The target is a pyridoxamine 5'-phosphate oxidase family protein from Tsukamurella, possibly a single domain of it.

Target sequence: MREEVKMLGSTDTKTLTSDQAWIQLAAENLGRLITSTEDGDVEIFPINYIRLSDVIMLRTESGTKLSTIATFPTVIFEVDHQDLENRSAWSVVVHATAHIVSNDWARRLASSCGLHPIAAPYGRDIVVLTPSSLSGRTFGTDRAQTGRPHPDDTSETDTKGQTLS

The site combines a helix bearing Trp105, Arg108, Leu109 and Ser112, strands bearing Leu52, Val55, His99, Val101 and Val128, and a loop at Ser53. A 75-residue minibinder meets it with its first and third helices.

Starting binder: MARRAYRGSGRKLTPEERERLLDDGRLIMRILMTVDNPELRRIGREFLEELEEAPDEELEDVLEDFVEEVERALA

Predicted complex (target, then binder):
């Protein structure tokens, strides 16, 4: 039943290299954190982030979100963008391990690196996502690469740390 | 050497607080060692060495100095 995905990507889907995926991640500030729960369910949290080198930093409120991440630190993070004028889009999916940093000094450091309180005025904790893999794709027409990712296409190397096991 | 002469506090840390500070400090300092900024890479490396050698009562001072150096480097 996934005809729309198939139709969109029939000739116009292109795999991003890891470098291109990181460039796209650096250009946005809102993504979705996907976590597992104790019941085996999945939860999705829209959340502001920054890219810092080869990790992703989130700022979040304490509470059940943090205890879920502490218990099940293997997470997925997704960012996408649509360019409606050119009928194109990209998405990046990151498989990562989450680490919670609960200190005042880390909050200051994150702010200095561009993760400002405006995204989460009462967010007290920093979550660092260390990726085990990134996969990125673009969709649209041939000329729809107007998202401007492209120094290179080395599409086989879609993971930073290619061995995830 | 002279950097230790200006310690502001020797707070009492619980064992859990101490371990968390060390783990968090190590994580962040190692991340800085990979960024595309030579000054931040040097700061990460130098402060990681300091953090590993610091006695418990100096841990927060090391982390405070670390953040101040990062702030200065990004100013």
């Amino acid at each position: 039943m996934r005809e729309e995905v198939k139709m969109l990507g029939s000739t116009d889907t292109k795999t991003l290299t890891s470098d291109q995926a990181w460039i796209q991640l650096a250009a946005e500030n809102l993504g979705r954190l996907i976590t597992s729960t104790e019941d085996g369910d999945v939860e999705i949290f829209p959340i502001n982030y920054i890219r810092l080198s080869d990790v992703i930093m989130l700022r979040t409120e304490s509470g059940t979100k943090l205890s879920t991440i502490a218990t099940f630190p293997t997470v997925i993070f997704e960012v996408d963008h649509q360019d409606l004028e050119n009928r194109s889009a990209w998405s990046v999916v990151v498989h990562a391990t989450a680490h919670i940093v609960s200190n005042d000094w880390a909050r200051r450091l994150a702010s200095s690196c561009g993760l400002h309180p405006i995204a989460a005025p009462y967010g007290r904790d920093i979550v660092v996502l260390t990726p085990s893999s990134l996969s990125g794709r673009t969709f649209g027409t041939d000329r729809a690469q107007t998202g401007r990712p492209h120094p290179d296409d080395t599409s086989e190397t879609d993971t930073k740390g290619q061995t995830l096991s | 050497m002279a950097r230790r002469a200006y310690r502001g506090s020797g707070r009492k840390l619980t064992p859990e607080e101490r371990e968390r500070l060390l783990d968090d400090g190590r994580l962040i300092m190692r991340i800085l060692m990979t960024v595309d900024n030579p000054e931040l890479r040097r700061i990460g490396r130098e402060f990681l060495e300091e953090l590993e050698e610091a006695p418990d009562e100096e841990l927060e001072d090391v982390l405070e100095d670390f953040v101040e150096e990062v702030e200065r480097a990004l100013a």

All structures and binding effects here come from prediction, with none measured in a laboratory. Mutations are always in the binder, and each design is compared with the reference, the best design so far.

## Design 1

Q: Loop residue Val35 rests on target Ser53, while Glu68 in helix 3 grazes target Arg108. What do Val35Phe and Glu68Asp do?

A: Predicted affinity falls, and no reliable complex emerges. The phenylalanine may be too bulky for the loop, but the two effects cannot be separated here.

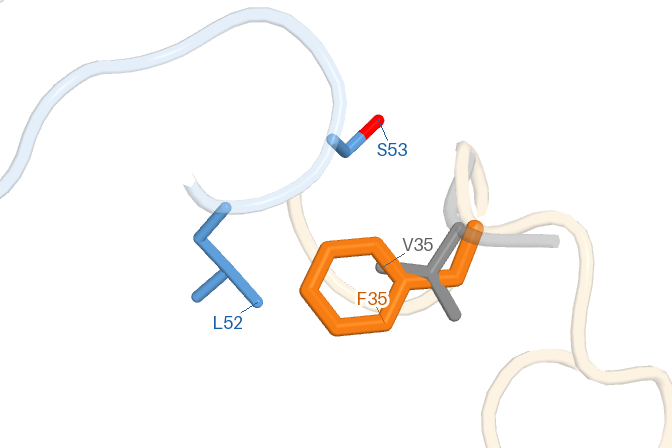
Val35Phe, laid onto the earlier pose near target Leu52 and Ser53, with the old side chain gray, the new one orange and target residues blue. The close-ups each come from a single predicted structure, whose polar contacts are dashed; a bond that most other predictions lack is treated as absent in the text.

## Design 2

Q: Leu27 in helix 1 lies against target His99 and Val128, and Leu63 in helix 3 against target Trp105. How do Leu27Tyr and Leu63Gly fare?

A: They rank far worse, leaving the binder's placement uncertain. Glycine removes a packing side chain and tends to loosen helices, while tyrosine's hydroxyl may lack a partner. Either could be responsible.

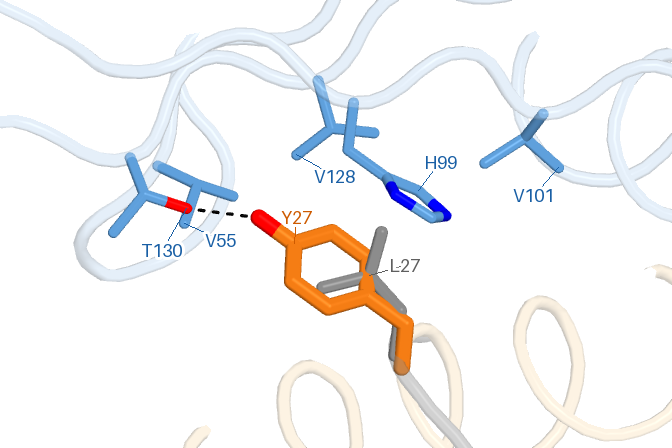
Leu27Tyr beside target His99, Val101 and Val128.

## Design 3

Q: Asp24 in helix 1 hydrogen-bonds to target His99 and contacts target Val101 and Trp105. What follows from Asp24Ala?

A: Predicted affinity falls sharply, with no dependable binding mode. Alanine probably lacks both the reach and the polarity this spot needs.

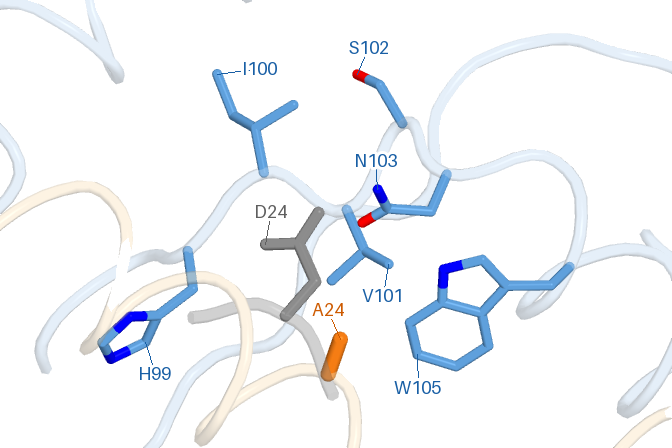
Asp24Ala near target His99, Val101 and Trp105.

## Design 4

Q: In helix 1, Glu16 has no lasting target contact, and Leu27 meets target His99 and Val128. What about Glu16Ala with Leu27Phe?

A: The calculation favors the pair, which becomes the reference. Ala16 stays clear of the target, and Phe27 keeps both partners. Its broader ring plausibly covers the strands better, though it is not tested alone.

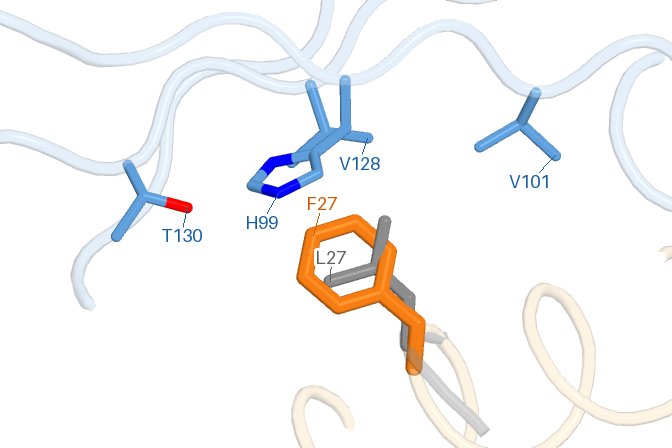
Leu27Phe with target His99, Val101 and Val128.

## Design 5

Q: Asp24 now leans on target Val101, and Val67 in helix 3 on target Trp105, Arg108 and Leu109. How do Asp24Phe and Val67Trp compare?

A: Both together are strongly disfavored, and the model finds no convincing placement. One or both large rings may crowd positions already close to the target.

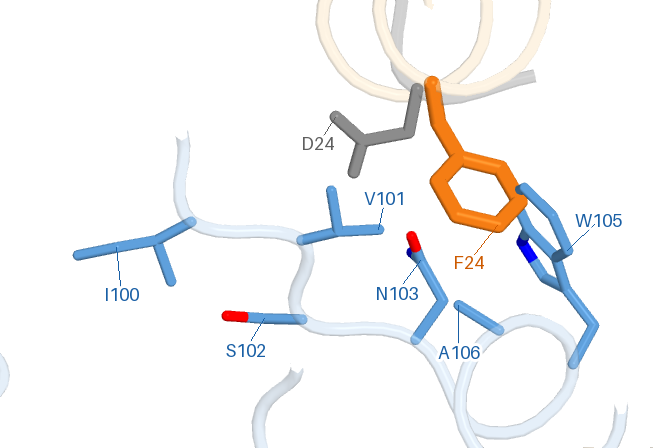
Asp24Phe, laid onto the earlier pose near target Val101 and Trp105.

## Design 6

Q: Glu68 only brushes target Arg108. What does Glu68Asp do by itself?

A: Predicted affinity rises, and this becomes the reference. Asp68 forms a salt bridge with Arg108, although binder Phe66 loses contact with target Leu109. The shorter acid seems to position its charge better, which casts suspicion on Val35Phe in design 1.

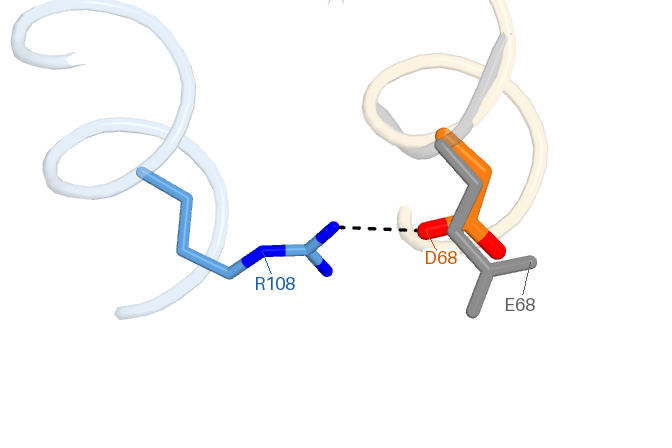
Glu68Asp beside target Arg108.

## Design 7

Q: Ala73 in helix 3 makes no consistent target contact. Does Ala73Val matter?

A: The ranking hardly moves, so the reference stays. Val73 also misses the target. Elsewhere, binder Asp24 regains its hydrogen bond to target His99 and binder Phe66 returns to target Leu109, without evident benefit.

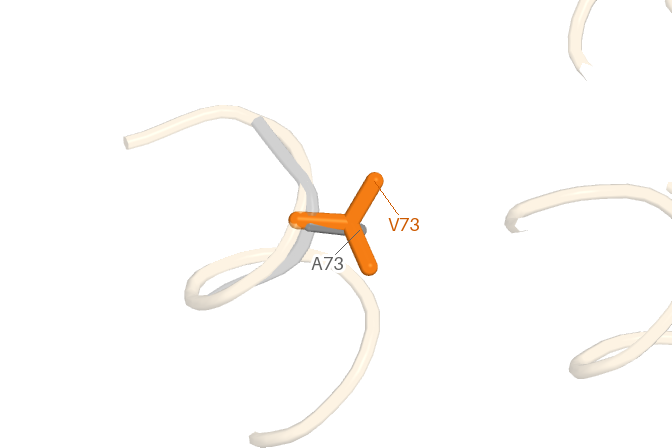
Ala73Val, with no target residue close enough to draw.

## Design 8

Q: Leu32 in helix 1 just reaches target Leu52. What is the effect of Leu32Gln?

A: It is expected to reduce affinity greatly. Gln32 only grazes target Cys113, binder Thr34 loses its backbone hydrogen bond to target Ser53, and binder Phe66 leaves target Trp105. A polar amide probably suits these hydrophobic surroundings poorly.

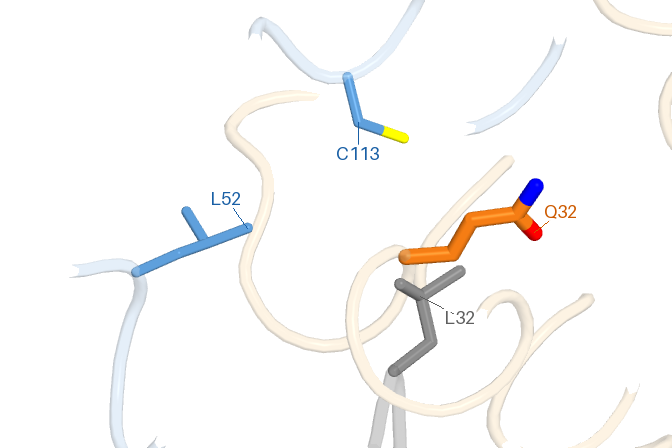
Leu32Gln near target Leu52 and Cys113.

## Design 9

Q: In helix 3, Leu63 contacts target Trp105 and Glu64 forms a salt bridge with target Arg108. What happens with Leu63Met and Glu64Pro?

A: Predicted affinity is about unchanged, and neither is kept. Met63 still meets Trp105, while Pro64 only skims Trp105 and Arg108. Binder Asp24 gains the hydrogen bond to target His99, and binder Phe66 loses Trp105. The salt bridge may be dispensable because binder Asp68 and Glu71 also pair with Arg108.

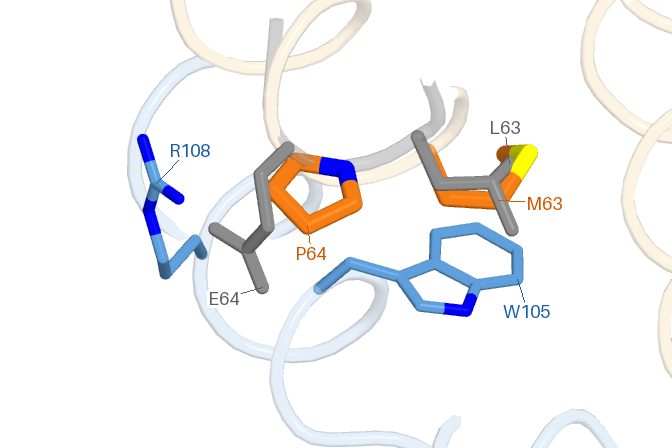
Leu63Met and Glu64Pro beside target Trp105 and Arg108.

## Design 10

Q: Gly25 in helix 1 lightly touches target Trp105. Glu71 in helix 3 pairs with target Arg108 and hydrogen-bonds to target Ser112. Where do Gly25Trp and Glu71Thr lead?

A: The design ranks much worse, without a trustworthy complex. Tryptophan may not fit where glycine sat, and threonine cannot make a salt bridge; their shares are unknown.

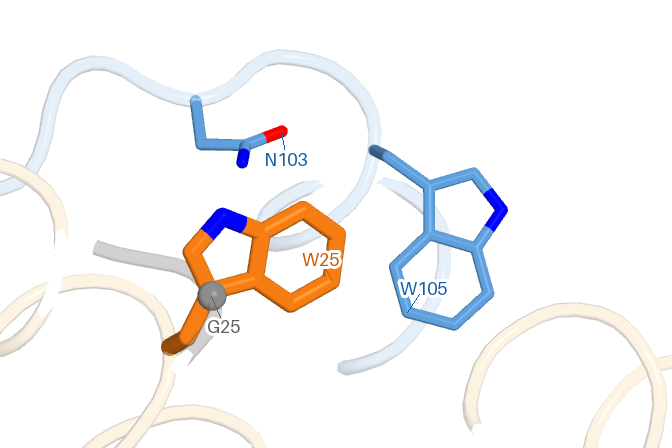
Gly25Trp near target Asn103 and Trp105.

## Design 11

Q: Ile28 in helix 1 sits against target Trp105. What does Ile28Thr change?

A: Predicted affinity falls steeply, and the binding mode becomes uncertain. Threonine keeps the branching but is smaller and polar, so hydrophobic bulk probably matters here.

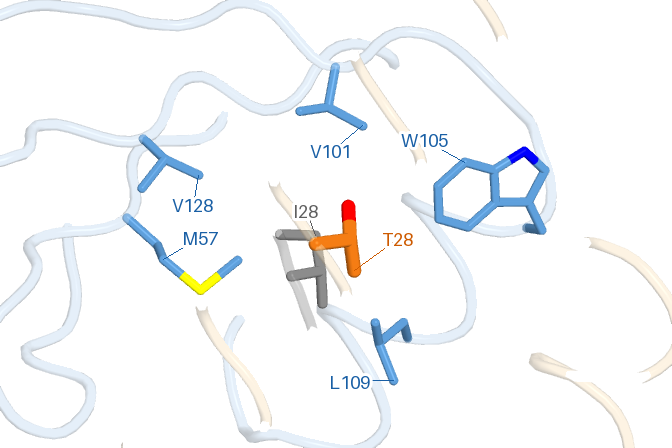
Ile28Thr among target Met57, Trp105, Leu109 and Val128.

## Design 12

Q: Ile31 in helix 1 nestles against target Leu52 and Val55. How does Ile31Val do?

A: The calculation strongly disfavors it. Val31 keeps both partners, but binder Thr34 loses its backbone hydrogen bond to target Ser53. One carbon fewer may loosen the fit, though the contacts only partly explain so large a drop.

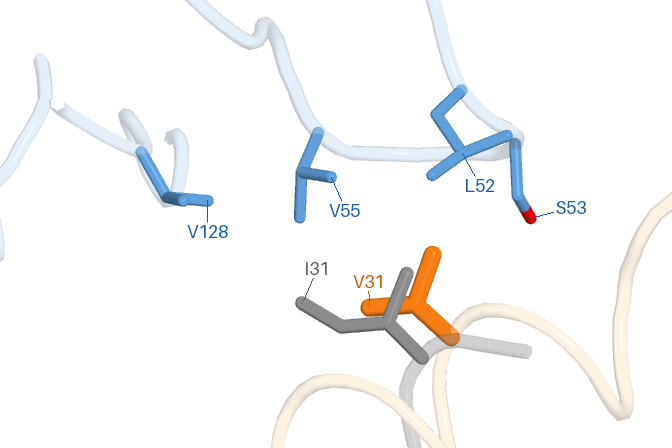
Ile31Val with target Leu52, Ser53 and Val55.

## Design 13

Q: Leu32 grazes target Leu52, and Glu64 pairs with target Arg108. What comes of Leu32Phe with Glu64Asp?

A: The pair is expected to enhance affinity and becomes the reference. Phe32 lies against target Leu52 and Leu109, Asp64 keeps the salt bridge, and binder Phe66 shifts from target Trp105 to Leu109. The ring plausibly fills space that leucine leaves open, but Asp64 may contribute too.

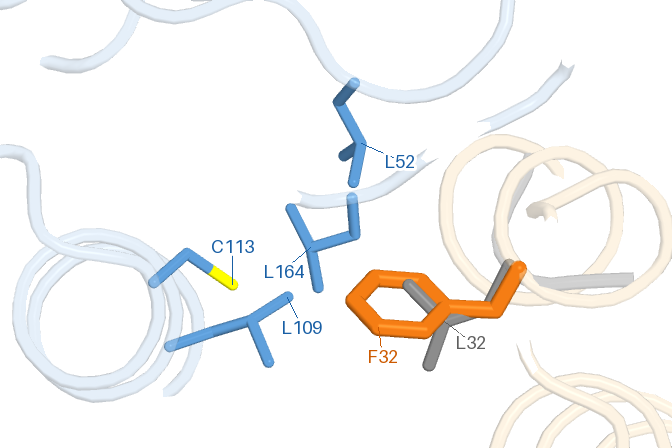
Leu32Phe beside target Leu52, Leu109 and Cys113.

## Design 14

Q: Phe32 spans target Leu52 and Leu109, and Asp64 pairs with target Arg108. What do Phe32Leu and Asp64Tyr bring?

A: They rank worse and are dropped. Leu32 has no stable contact, and Tyr64 trades the salt bridge for packing on target Trp105. Binder Asp24 also reaches Trp105, and binder Leu74 replaces Glu71 in packing against target Ser112. Since design 9 tolerates losing that salt bridge, the missing Phe32 ring is the likelier cause.

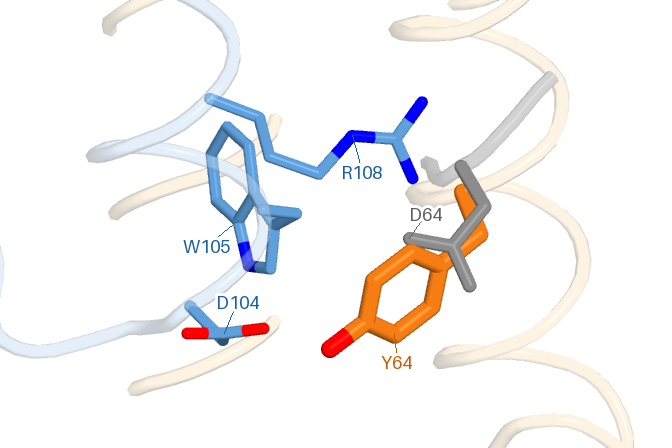
Asp64Tyr near target Trp105 and Arg108.

## Design 15

Q: Loop residue Asn37 has no regular target partner. What does Asn37Gln do?

A: Predicted affinity holds level, and the reference stays. Gln37 finds no partner either, presumably being too far away.

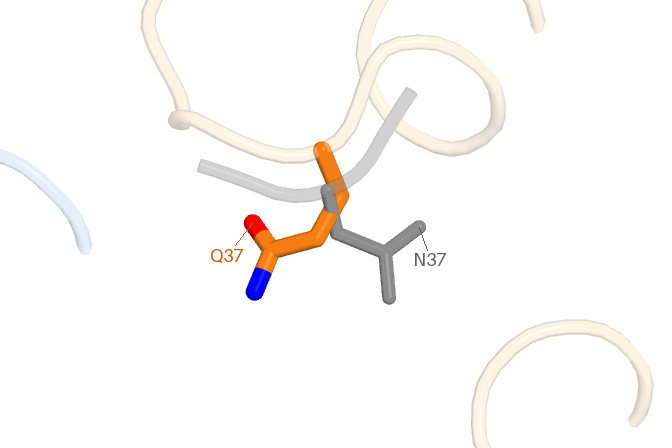
Asn37Gln, with no target residue near enough to show.

## Design 16

Q: In the loop, Val35 now contacts target Leu52, while Asp36 has no persistent contact. How do Val35Glu and Asp36Asn rank?

A: They rank about the same and are not kept. Glu35 lies against target Ser53 and hydrogen-bonds to its backbone, while Asn36 stays unengaged. The polar contact may simply offset the lost hydrophobic one.

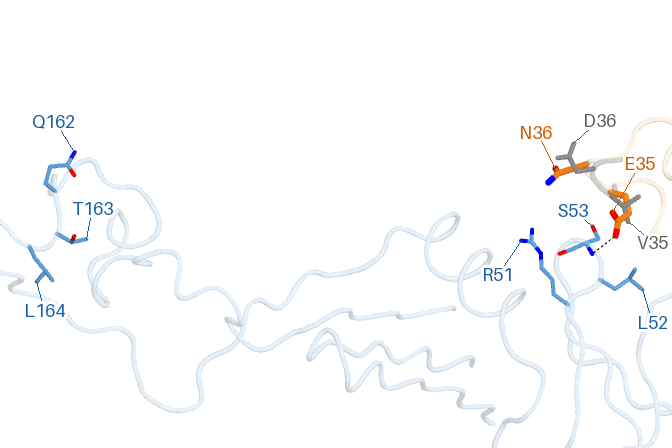
Val35Glu and Asp36Asn near target Leu52 and Ser53.

## Design 17

Q: In helix 1, Leu21 skims target Asn103 and Trp105, and Ile28 rests on Trp105. What results from Leu21Ile and Ile28Arg?

A: Predicted affinity falls a long way, and no credible placement remains. Arginine probably puts a charge into a hydrophobic patch, consistent with design 11, though Ile21 may share responsibility.

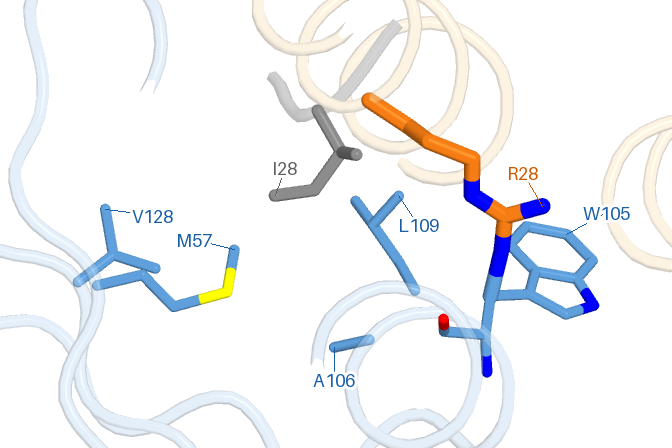
Ile28Arg among target Met57, Trp105, Leu109 and Val128.

## Design 18

Q: Loop residue Asp36 holds no steady contact with the target. What about Asp36Pro?

A: The calculation shows no real preference, so the reference stands. Pro36 only brushes Leu164 near the target's C-terminus, apparently too little to matter.

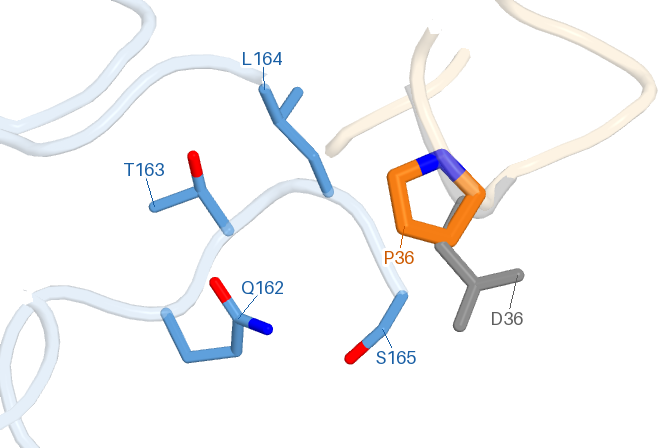
Asp36Pro near target Thr163 and Leu164.

## What the target wants

The best design overall is design 13, carrying Glu16Ala, Leu27Phe, Leu32Phe, Glu64Asp and Glu68Asp. It ranks far better than the start, with a confidently predicted interface.

Final binder: MARRAYRGSGRKLTPAERERLLDDGRFIMRIFMTVDNPELRRIGREFLEELEEAPDEELEDVLDDFVDEVERALA

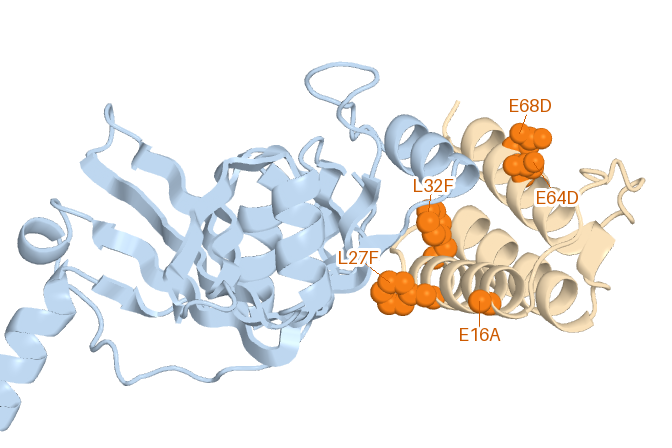
The final complex, with the target pale blue, the binder pale orange and side chains that differ from the start as orange spheres.

The predictions favor full-sized hydrophobic side chains on binder helix 1: Ile28 on target Trp105, Ile31 on target Leu52 and Val55, Phe27 on target His99 and Val128, and Phe32 between target Leu52 and Leu109. The support for both phenylalanines comes from paired mutations. They also favor keeping binder Asp24 beside target Val101, and the final model retains hydrogen bonds from binder Thr34 to target Ser53.

On helix 3, binder Leu63, Phe66, Val67 and Val70 cover target Trp105 and Leu109, while binder Asp64, Asp68 and Glu71 surround target Arg108. Among these acids, only Asp68 has an isolated predicted benefit. Binder positions 36, 37 and 73 appear tolerant.

The calculations argue against alanine at binder position 24, polar residues at 28 or 32, and shortening Ile31. Large rings at 24, 25, 35 or 67 and glycine at 63 also appear unfavorable, though each is seen only alongside another mutation.